Designing an antibody Fv against the plasmid stabilization protein ParE

The target is ParE from Roseobacteraceae: MRVVYLRSAAADLRWLRSYYGRVFPDGVPKARAAVRRMESLLLDNPFIGTATHRPEVRRLRIARTPFFVLYRPAPERIEILRVIDSRSLDSTIEAD

The starting Fv has a heavy chain (HC) and a light chain (LC), each numbered sequentially: VH: QVQLQESGPGLVKPSETLSLTCAVSGYSISGGYWWGWIRQPPGKGLEWIGSINGEGITFYNPSLKSRVTISVDTSKNQFSLKLSSVTAADTAVYYCAGFDTDTFSFENWGQGTLVTVSS VL: QSVLTQPPSVSAAPGQKVTISCSGSSSNIGDYFVSWYQQLPGTAPKRLIYDDDDRPSGIPDRFSGSKSGTSATLGITGLQTGDEADYYCGTLGSKSLYVFGGGTKLEIK

Backbone model:
């Protein structure tokens, strides 16, 4: 079982990498470590995240960061759909 | 404020089933927490028994898994514990608690209820 | 069954400081985040620390947490008689959703 970032999540990550590289370069190693820990947690506990109103999509905070992932457990992989800043409310992601 | 309250018989005979209920108020049982049972034998430490979410997905302590059933009743905002084939070793204070997946910790605890297994 | 090892007891005088250790493995403390719980005599446990070193609202800053490798530490400064309690570490485990340490009795003398 492995973690796969879908195109929407990859775009989120490219934006975040560019932002942190300019604004908070000292935070990049800590953010990368937090993401790796989140990936390990999801591989061990695919259903640990909070259910959303979309039945297959779950939400989990990336610990020690303001970011959440939206993800979907699948038989052979964990699909990361989005990486979202919790300080930026996006009604299309939390609502149907 | 999330509040949890355990209820059930305080005395259970050996070989029977221990059955407890936790009532949750101030928060929906389907609201994203995992709901746990933790026990503490007199004078001893805490032991996690298992947890359930509002969808009915469960995790159990491997050492107890064969005897434990945790279930949720969303219409009553309650979850429950059944522990079968009890012995004196199952005498403990039983706590229910809410597990927050944002902090990966048990944030809110009930006051606990003592269950004694005795013939 | 204490997968996480804590000293059975520690003691200190009022106003002093103590540390309480919690030793685990790569598959629990090493991979996951540690929480600390206080249990005052005759009461339910209360969360003191989560995410290795974060304090919930209302917990004074004289309580602190840290982690190095597979060991975690709770620090308490400015000890008060009301701090006399049992203290438990807890974290996720590789084959269970959660595990607690064996507990440490803090005695204020």

Every structure and binding outcome here is predicted by computation, and none is measured.

The first mutant combines HC T103I, LC D31V and LC D51E. HC T103 has no steady contact, LC D31 grazes target R37, and LC D51 forms a salt bridge with target R64 (residues without a chain label are always the target's). Here is what the swaps do: they raise predicted affinity. LC V31 rests against R37 with a backbone hydrogen bond, LC E51 keeps the bridge, and HC I103 stays uninvolved. LC Y32 also gains contacts with R37, S40 and L41, so a snugger fit along this helix may be the reason. This becomes the reference, the best design so far and the base for further swaps.

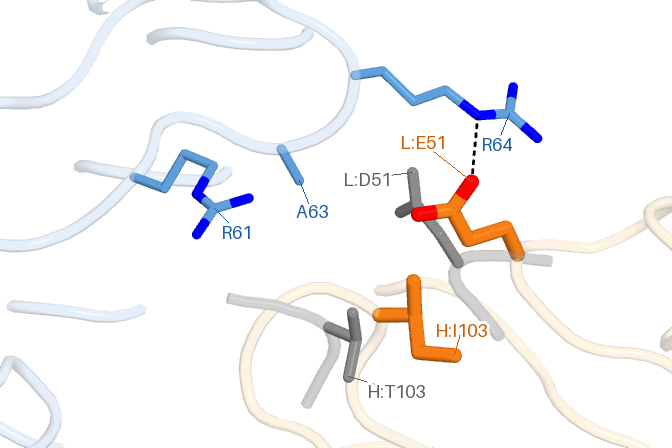
LC D51E and HC T103I near R61, A63 and R64, with old side chains gray, new ones orange and target residues blue. Only one of the repeated predictions is pictured each time, with dashes for its possible hydrogen bonds; some don't hold up in repeat predictions, and the text doesn't count them.

Next come LC V31D and LC S96N. The valine lies against R37, while the serine has no steady partner. Following these swaps, the binder is predicted to bind more weakly. LC N96 only brushes N45, LC D31 sits near the like-charged D44, and LC Y32 loses its recent gains. Repulsion from D44 plausibly makes aspartate a poor fit here.

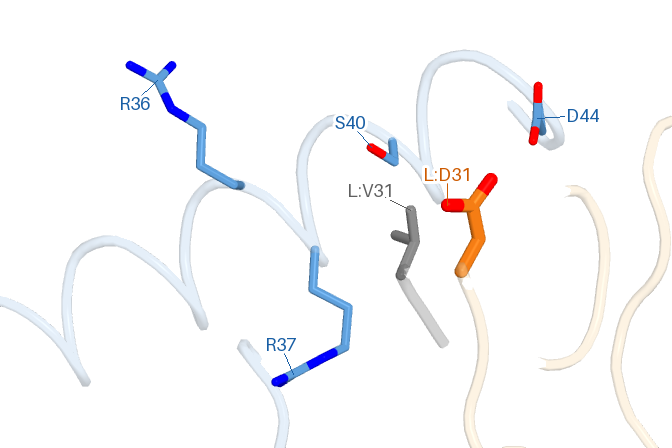
LC V31D with R36, R37, S40 and D44.

Now take HC D102F with LC Y32P. The aspartate skims R61 and A63; the tyrosine lies along R37, S40 and L41 and hydrogen-bonds to D44 and the helix backbone. In this mutant, the modelled interaction is greatly weakened. HC F102 reaches R61 and F68, but LC P32 hardly meets R37. Proline has neither the reach nor the hydroxyl of tyrosine, which likely contributes.

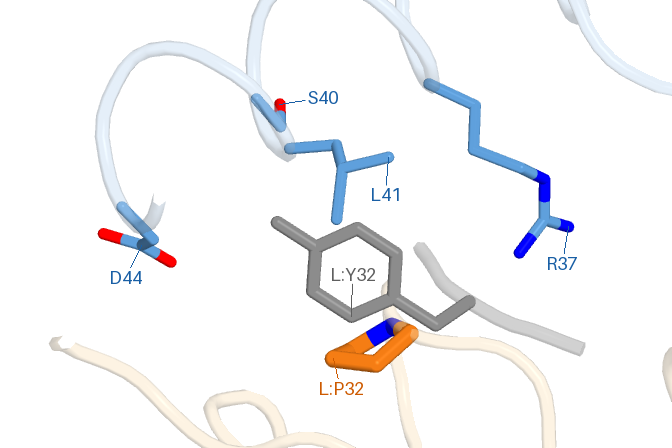
LC Y32P with R37, S40, L41 and D44.

LC Y32W replaces the same tyrosine, alongside LC D53L, which replaces a salt-bridge partner of R64. This mutant's predicted grip is far looser. No reliable bound arrangement emerges, so there are no contacts to read. A bulkier ring and a lost charge pair are both possible causes.

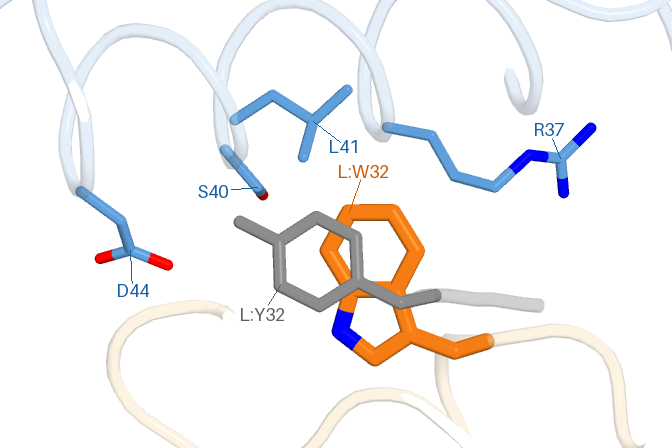
LC Y32W with R37, S40, L41 and D44.

LC G93N and LC S94V alter two residues that lightly touch D44, the glycine also grazing N45. The pair lowers predicted affinity. LC N93 has no lasting contact and LC V94 remains marginal, while LC Y32 slips off R37 and S40. The larger side chains may disturb the neighboring loop.

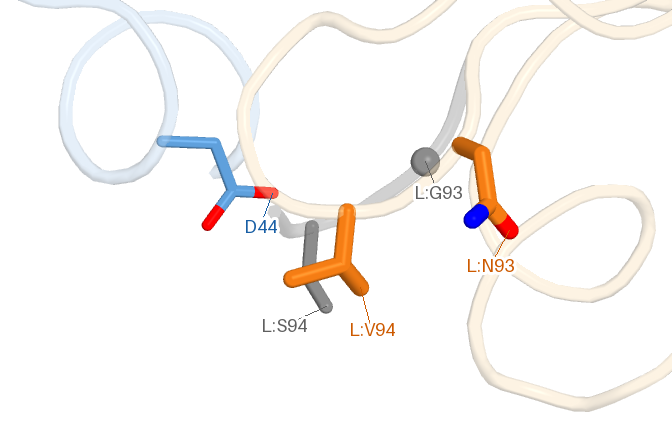
LC S94V and LC G93N beside D44.

HC D102M and LC E51K replace two acids, one skimming R61 and A63, the other bridging to R64. Following these swaps, computed binding is much weaker. The model cannot place the binder with confidence. A lysine facing arginines would turn attraction into repulsion, though the methionine may matter too.

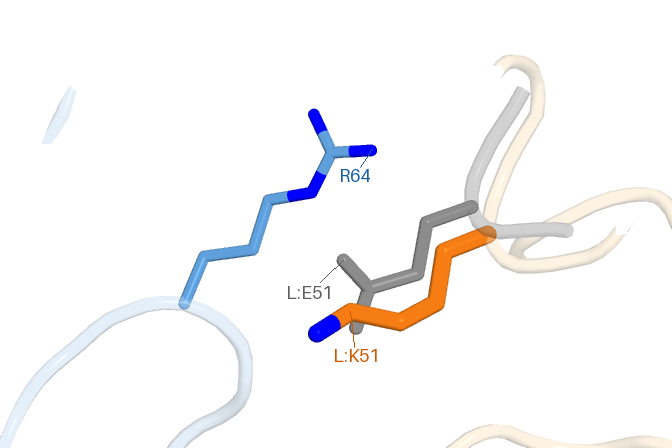
LC E51K beside R64.

HC F59I and LC F33E remove two aromatic rings, the first resting on N45 and the second on R37, A63 and R64. In this mutant, the predicted interaction is strengthened. HC I59 merely grazes N45, but LC E33 still lies against both arginines and adds a salt bridge to R37. LC E51 trades its R64 bridge for one to R61, and HC D102 gains a backbone hydrogen bond to R61. Glutamate probably suits this basic patch by offering both length and opposite charge. Both swaps enter the reference.

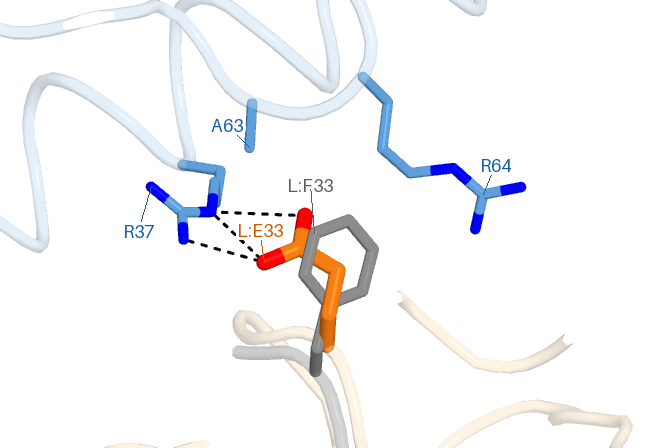
LC F33E with R37, A63 and R64.

Consider HC D102L, LC L92G and LC L97A. The aspartate sits against R61, LC L92 brushes R37 and L41, and LC L97 brushes N45 and I48. The modelled grip is much looser than before. HC L102 touches R61 without the hydrogen bond, LC G92 loses contact, and LC A97 just reaches N45. The LC E51 bridge also disappears, so weaker pairing with R61 and lost loop bulk may both count.

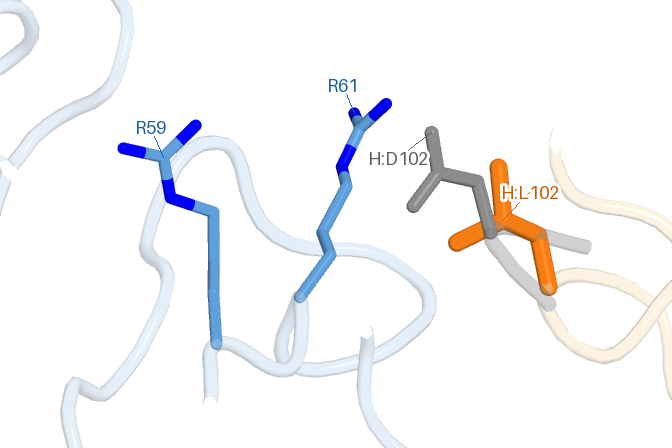
HC D102L with R59 and R61.

Another mutant carries HC E55R, HC I57E and LC E51D. The old residues respectively bridge to R58, cover F47 and bridge to R61. These swaps reduce predicted affinity. HC E57 takes over the R58 bridge but gives up F47, and HC R55 reaches A51 and P55 while bringing positive charge near R58. LC D51 lacks the R61 bridge. Relocating a charge pair apparently fails to offset these costs.

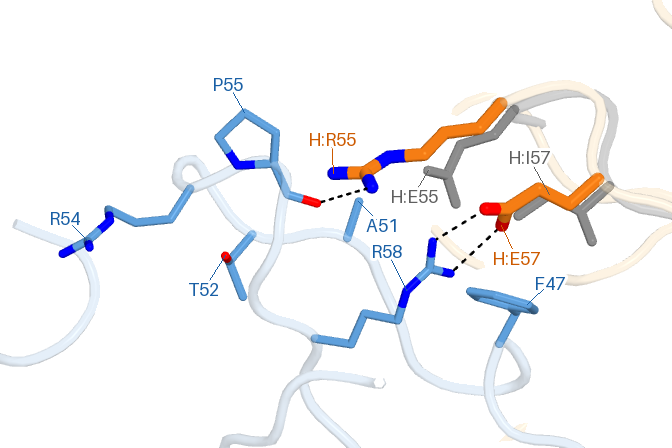
HC E55R and HC I57E with F47, A51, T52, R54, P55 and R58.

HC F104Q replaces a ring nestled against R37, L41 and L60, and LC I29D replaces a residue with no steady target contact. Following these swaps, the binder is expected to bind more strongly. HC Q104 only grazes L41 and A63, LC D29 stays off the target, and LC D52 moves against R64. The contacts do not readily explain the gain, although extra negative charge may suit this arginine-rich face. This is the new reference.

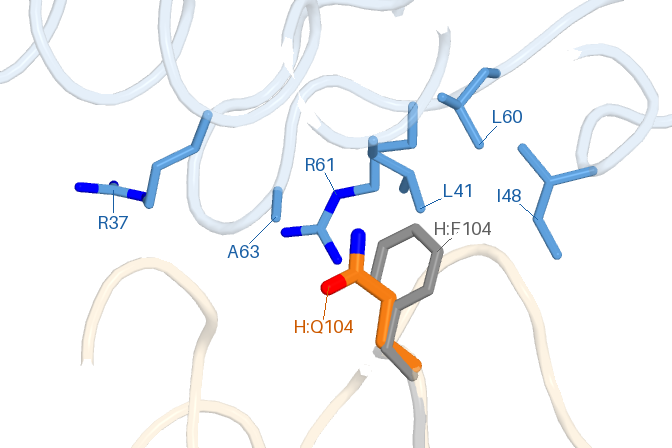
HC F104Q with R37, L41, I48, L60, R61 and A63.

HC N53M, LC E51D and LC L97S come next. The asparagine lightly touches F47 and R58, the glutamate engages R61 and R64, and the leucine skims N45 and I48. Here the computed interaction is greatly weakened. HC M53 makes only glancing contacts and LC S97 no steady ones, while LC D51 holds both arginines. The contacts leave so large a drop unexplained.

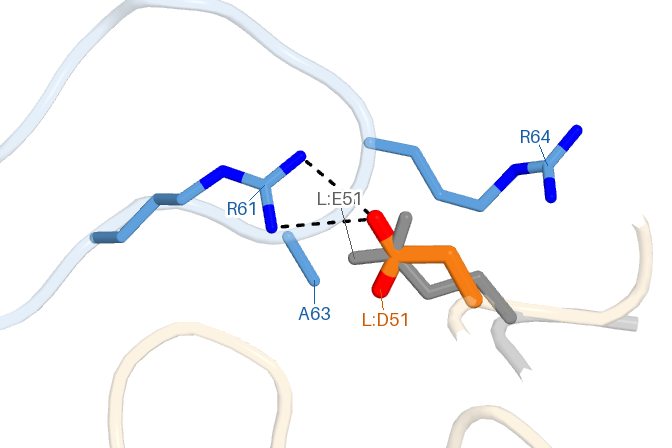
LC E51D with R61, A63 and R64.

Now take HC W34K, HC D102Y and LC E33Q. The tryptophan covers I48 and hydrogen-bonds to its backbone, the aspartate by now bridges to R59, and the glutamate bridges to R37. The predicted grip is far looser, and no dependable binding geometry appears. Losing a hydrophobic contact and two charge pairs at once is a plausible cause, but their shares cannot be separated.

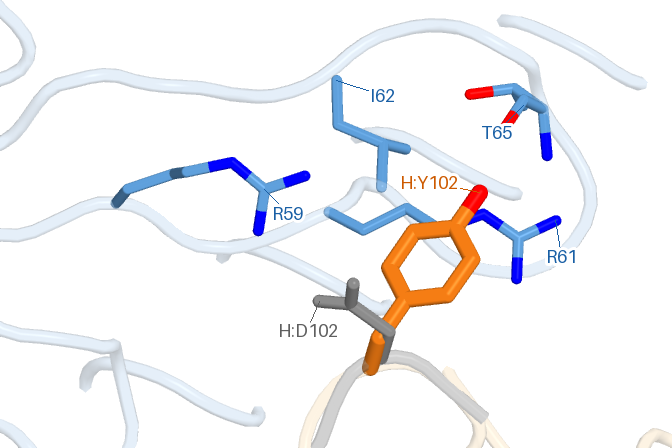
HC D102Y, superimposed on the reference's pose, with R59, R61, I62 and T65.

HC I103T and LC E51D restore starting residues and are joined by LC L97H. The isoleucine grazes R61, the glutamate holds R61 and R64, and the leucine skims N45 and I48. Together the swaps raise predicted affinity. HC T103 stays marginal, LC D51 keeps the R61 bridge and hydrogen-bonds to the R64 backbone, and LC H97 has no steady contact. HC W34 gains N45, while LC Y32 shifts from S40 toward R37. Since LC E51D also appears in two losing mutants, the benefit may depend on how the whole combination seats the binder. All three swaps join the reference.

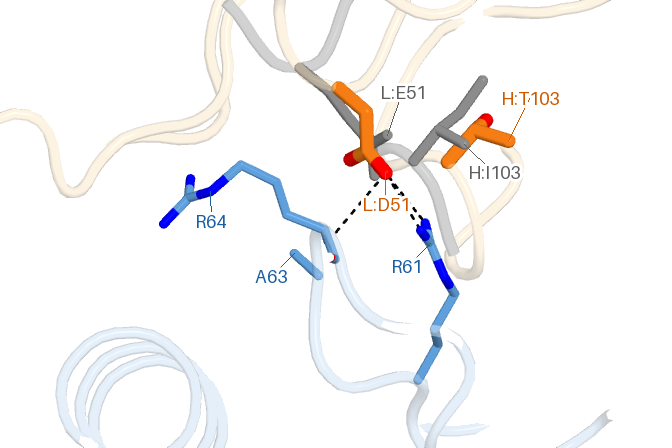
LC E51D and HC I103T near R61, A63 and R64.

LC D51T, LC L92E and LC S96I follow. The aspartate holds R61 and R64, the leucine lies on L41 with a backbone hydrogen bond to R37, and the serine brushes D44 and N45. With these swaps, modelled binding is much weaker. The binder docks differently: LC T51 has no partner, LC E92 meets H53 and R54, and LC I96 meets T52, R54 and L70. Removing an acid from the arginines while putting one beside L41 probably undermines the original fit.

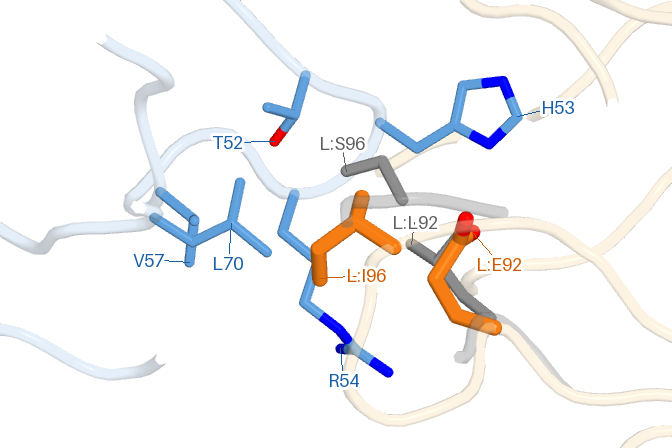
LC S96I and LC L92E, with the two binders superimposed, near T52, H53, R54, V57 and L70.

HC T101S, HC D102G and LC S96R replace a threonine grazing I48, T50 and L60, the aspartate bridging to R59, and the serine near D44 and N45. In this mutant, the predicted interaction is sharply weakened. HC S101 and LC R96 gain hydrogen bonds to the backbones of I48 and D44. However, HC G102 cannot bridge to R59, and LC E33 loses a bridge to R64. The lost charge pairs seem to outweigh the added contacts.

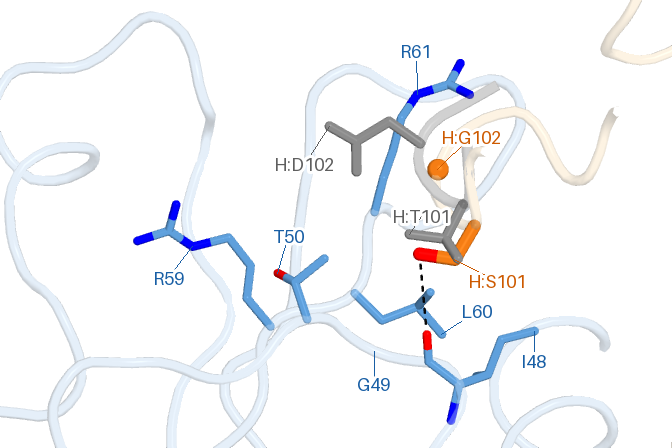
HC T101S and HC D102G with I48, G49, T50, R59, L60 and R61.

Consider HC I59R, LC D52K and LC L92F. The isoleucine grazes N45, the aspartate now bridges to R64, and the leucine contacts R37 and L41. The expected grip is looser than before. HC R59 hydrogen-bonds to N45, and LC F92 keeps L41 but loses the bond to R37. LC K52 puts positive charge beside R64, which also loses its bridge to LC E33, so repulsion is a likely contributor.

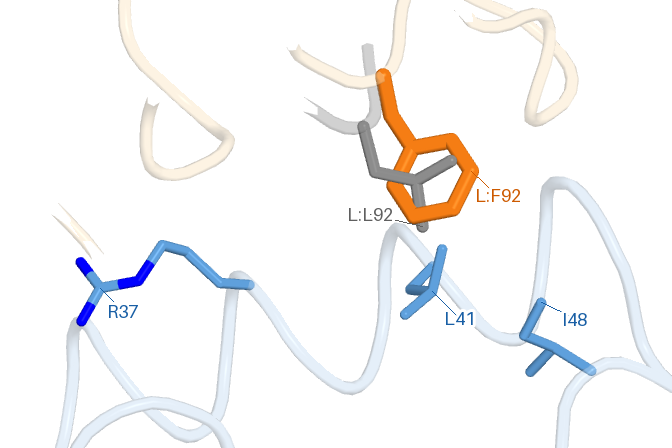
LC L92F with R37, L41 and I48.

The best design overall is the reference formed by HC I103T, LC E51D and LC L97H. It differs from the start by HC F59I and F104Q and by LC I29D, D31V, F33E and L97H. It is predicted to bind far better than the start, with a confidently modelled interface: VH: QVQLQESGPGLVKPSETLSLTCAVSGYSISGGYWWGWIRQPPGKGLEWIGSINGEGITIYNPSLKSRVTISVDTSKNQFSLKLSSVTAADTAVYYCAGFDTDTQSFENWGQGTLVTVSS VL: QSVLTQPPSVSAAPGQKVTISCSGSSSNDGVYEVSWYQQLPGTAPKRLIYDDDDRPSGIPDRFSGSKSGTSATLGITGLQTGDEADYYCGTLGSKSHYVFGGGTKLEIK

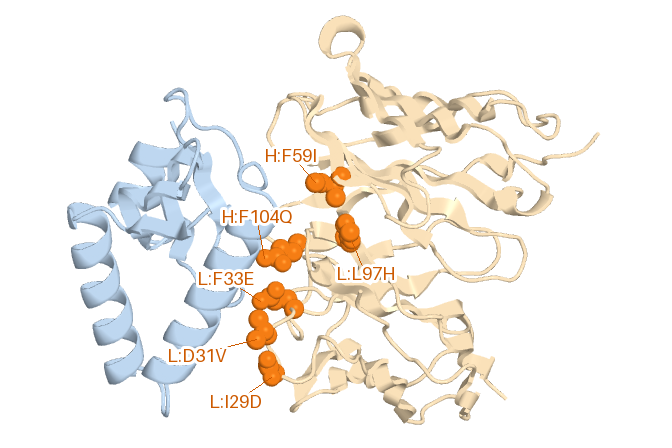
The final complex, with the target pale blue, the binder pale orange and side chains that differ from the start as orange spheres.

The predictions favor, above all, acids facing this target's arginines: LC E33 for R37 and R64, LC D51 for R61 (glutamate also serves), LC D52 for R64, HC E55 for R58 and HC D102 for R59. Around these, they favor hydrophobic or aromatic side chains: HC W34 on N45 and I48, HC I57 on F47, LC L92 on L41, and LC V31 and LC Y32 on R37. A ring at HC 104 appears dispensable.

Because every mutant combines swaps, these preferences are inferences. The predictions disfavor new positive charges beside R58 or R64, an acid at LC 31 near D44, and loss of the acid at LC 51. Every mutant replacing HC D102, LC Y32 or LC L92 also fares worse, even when it gains contacts elsewhere.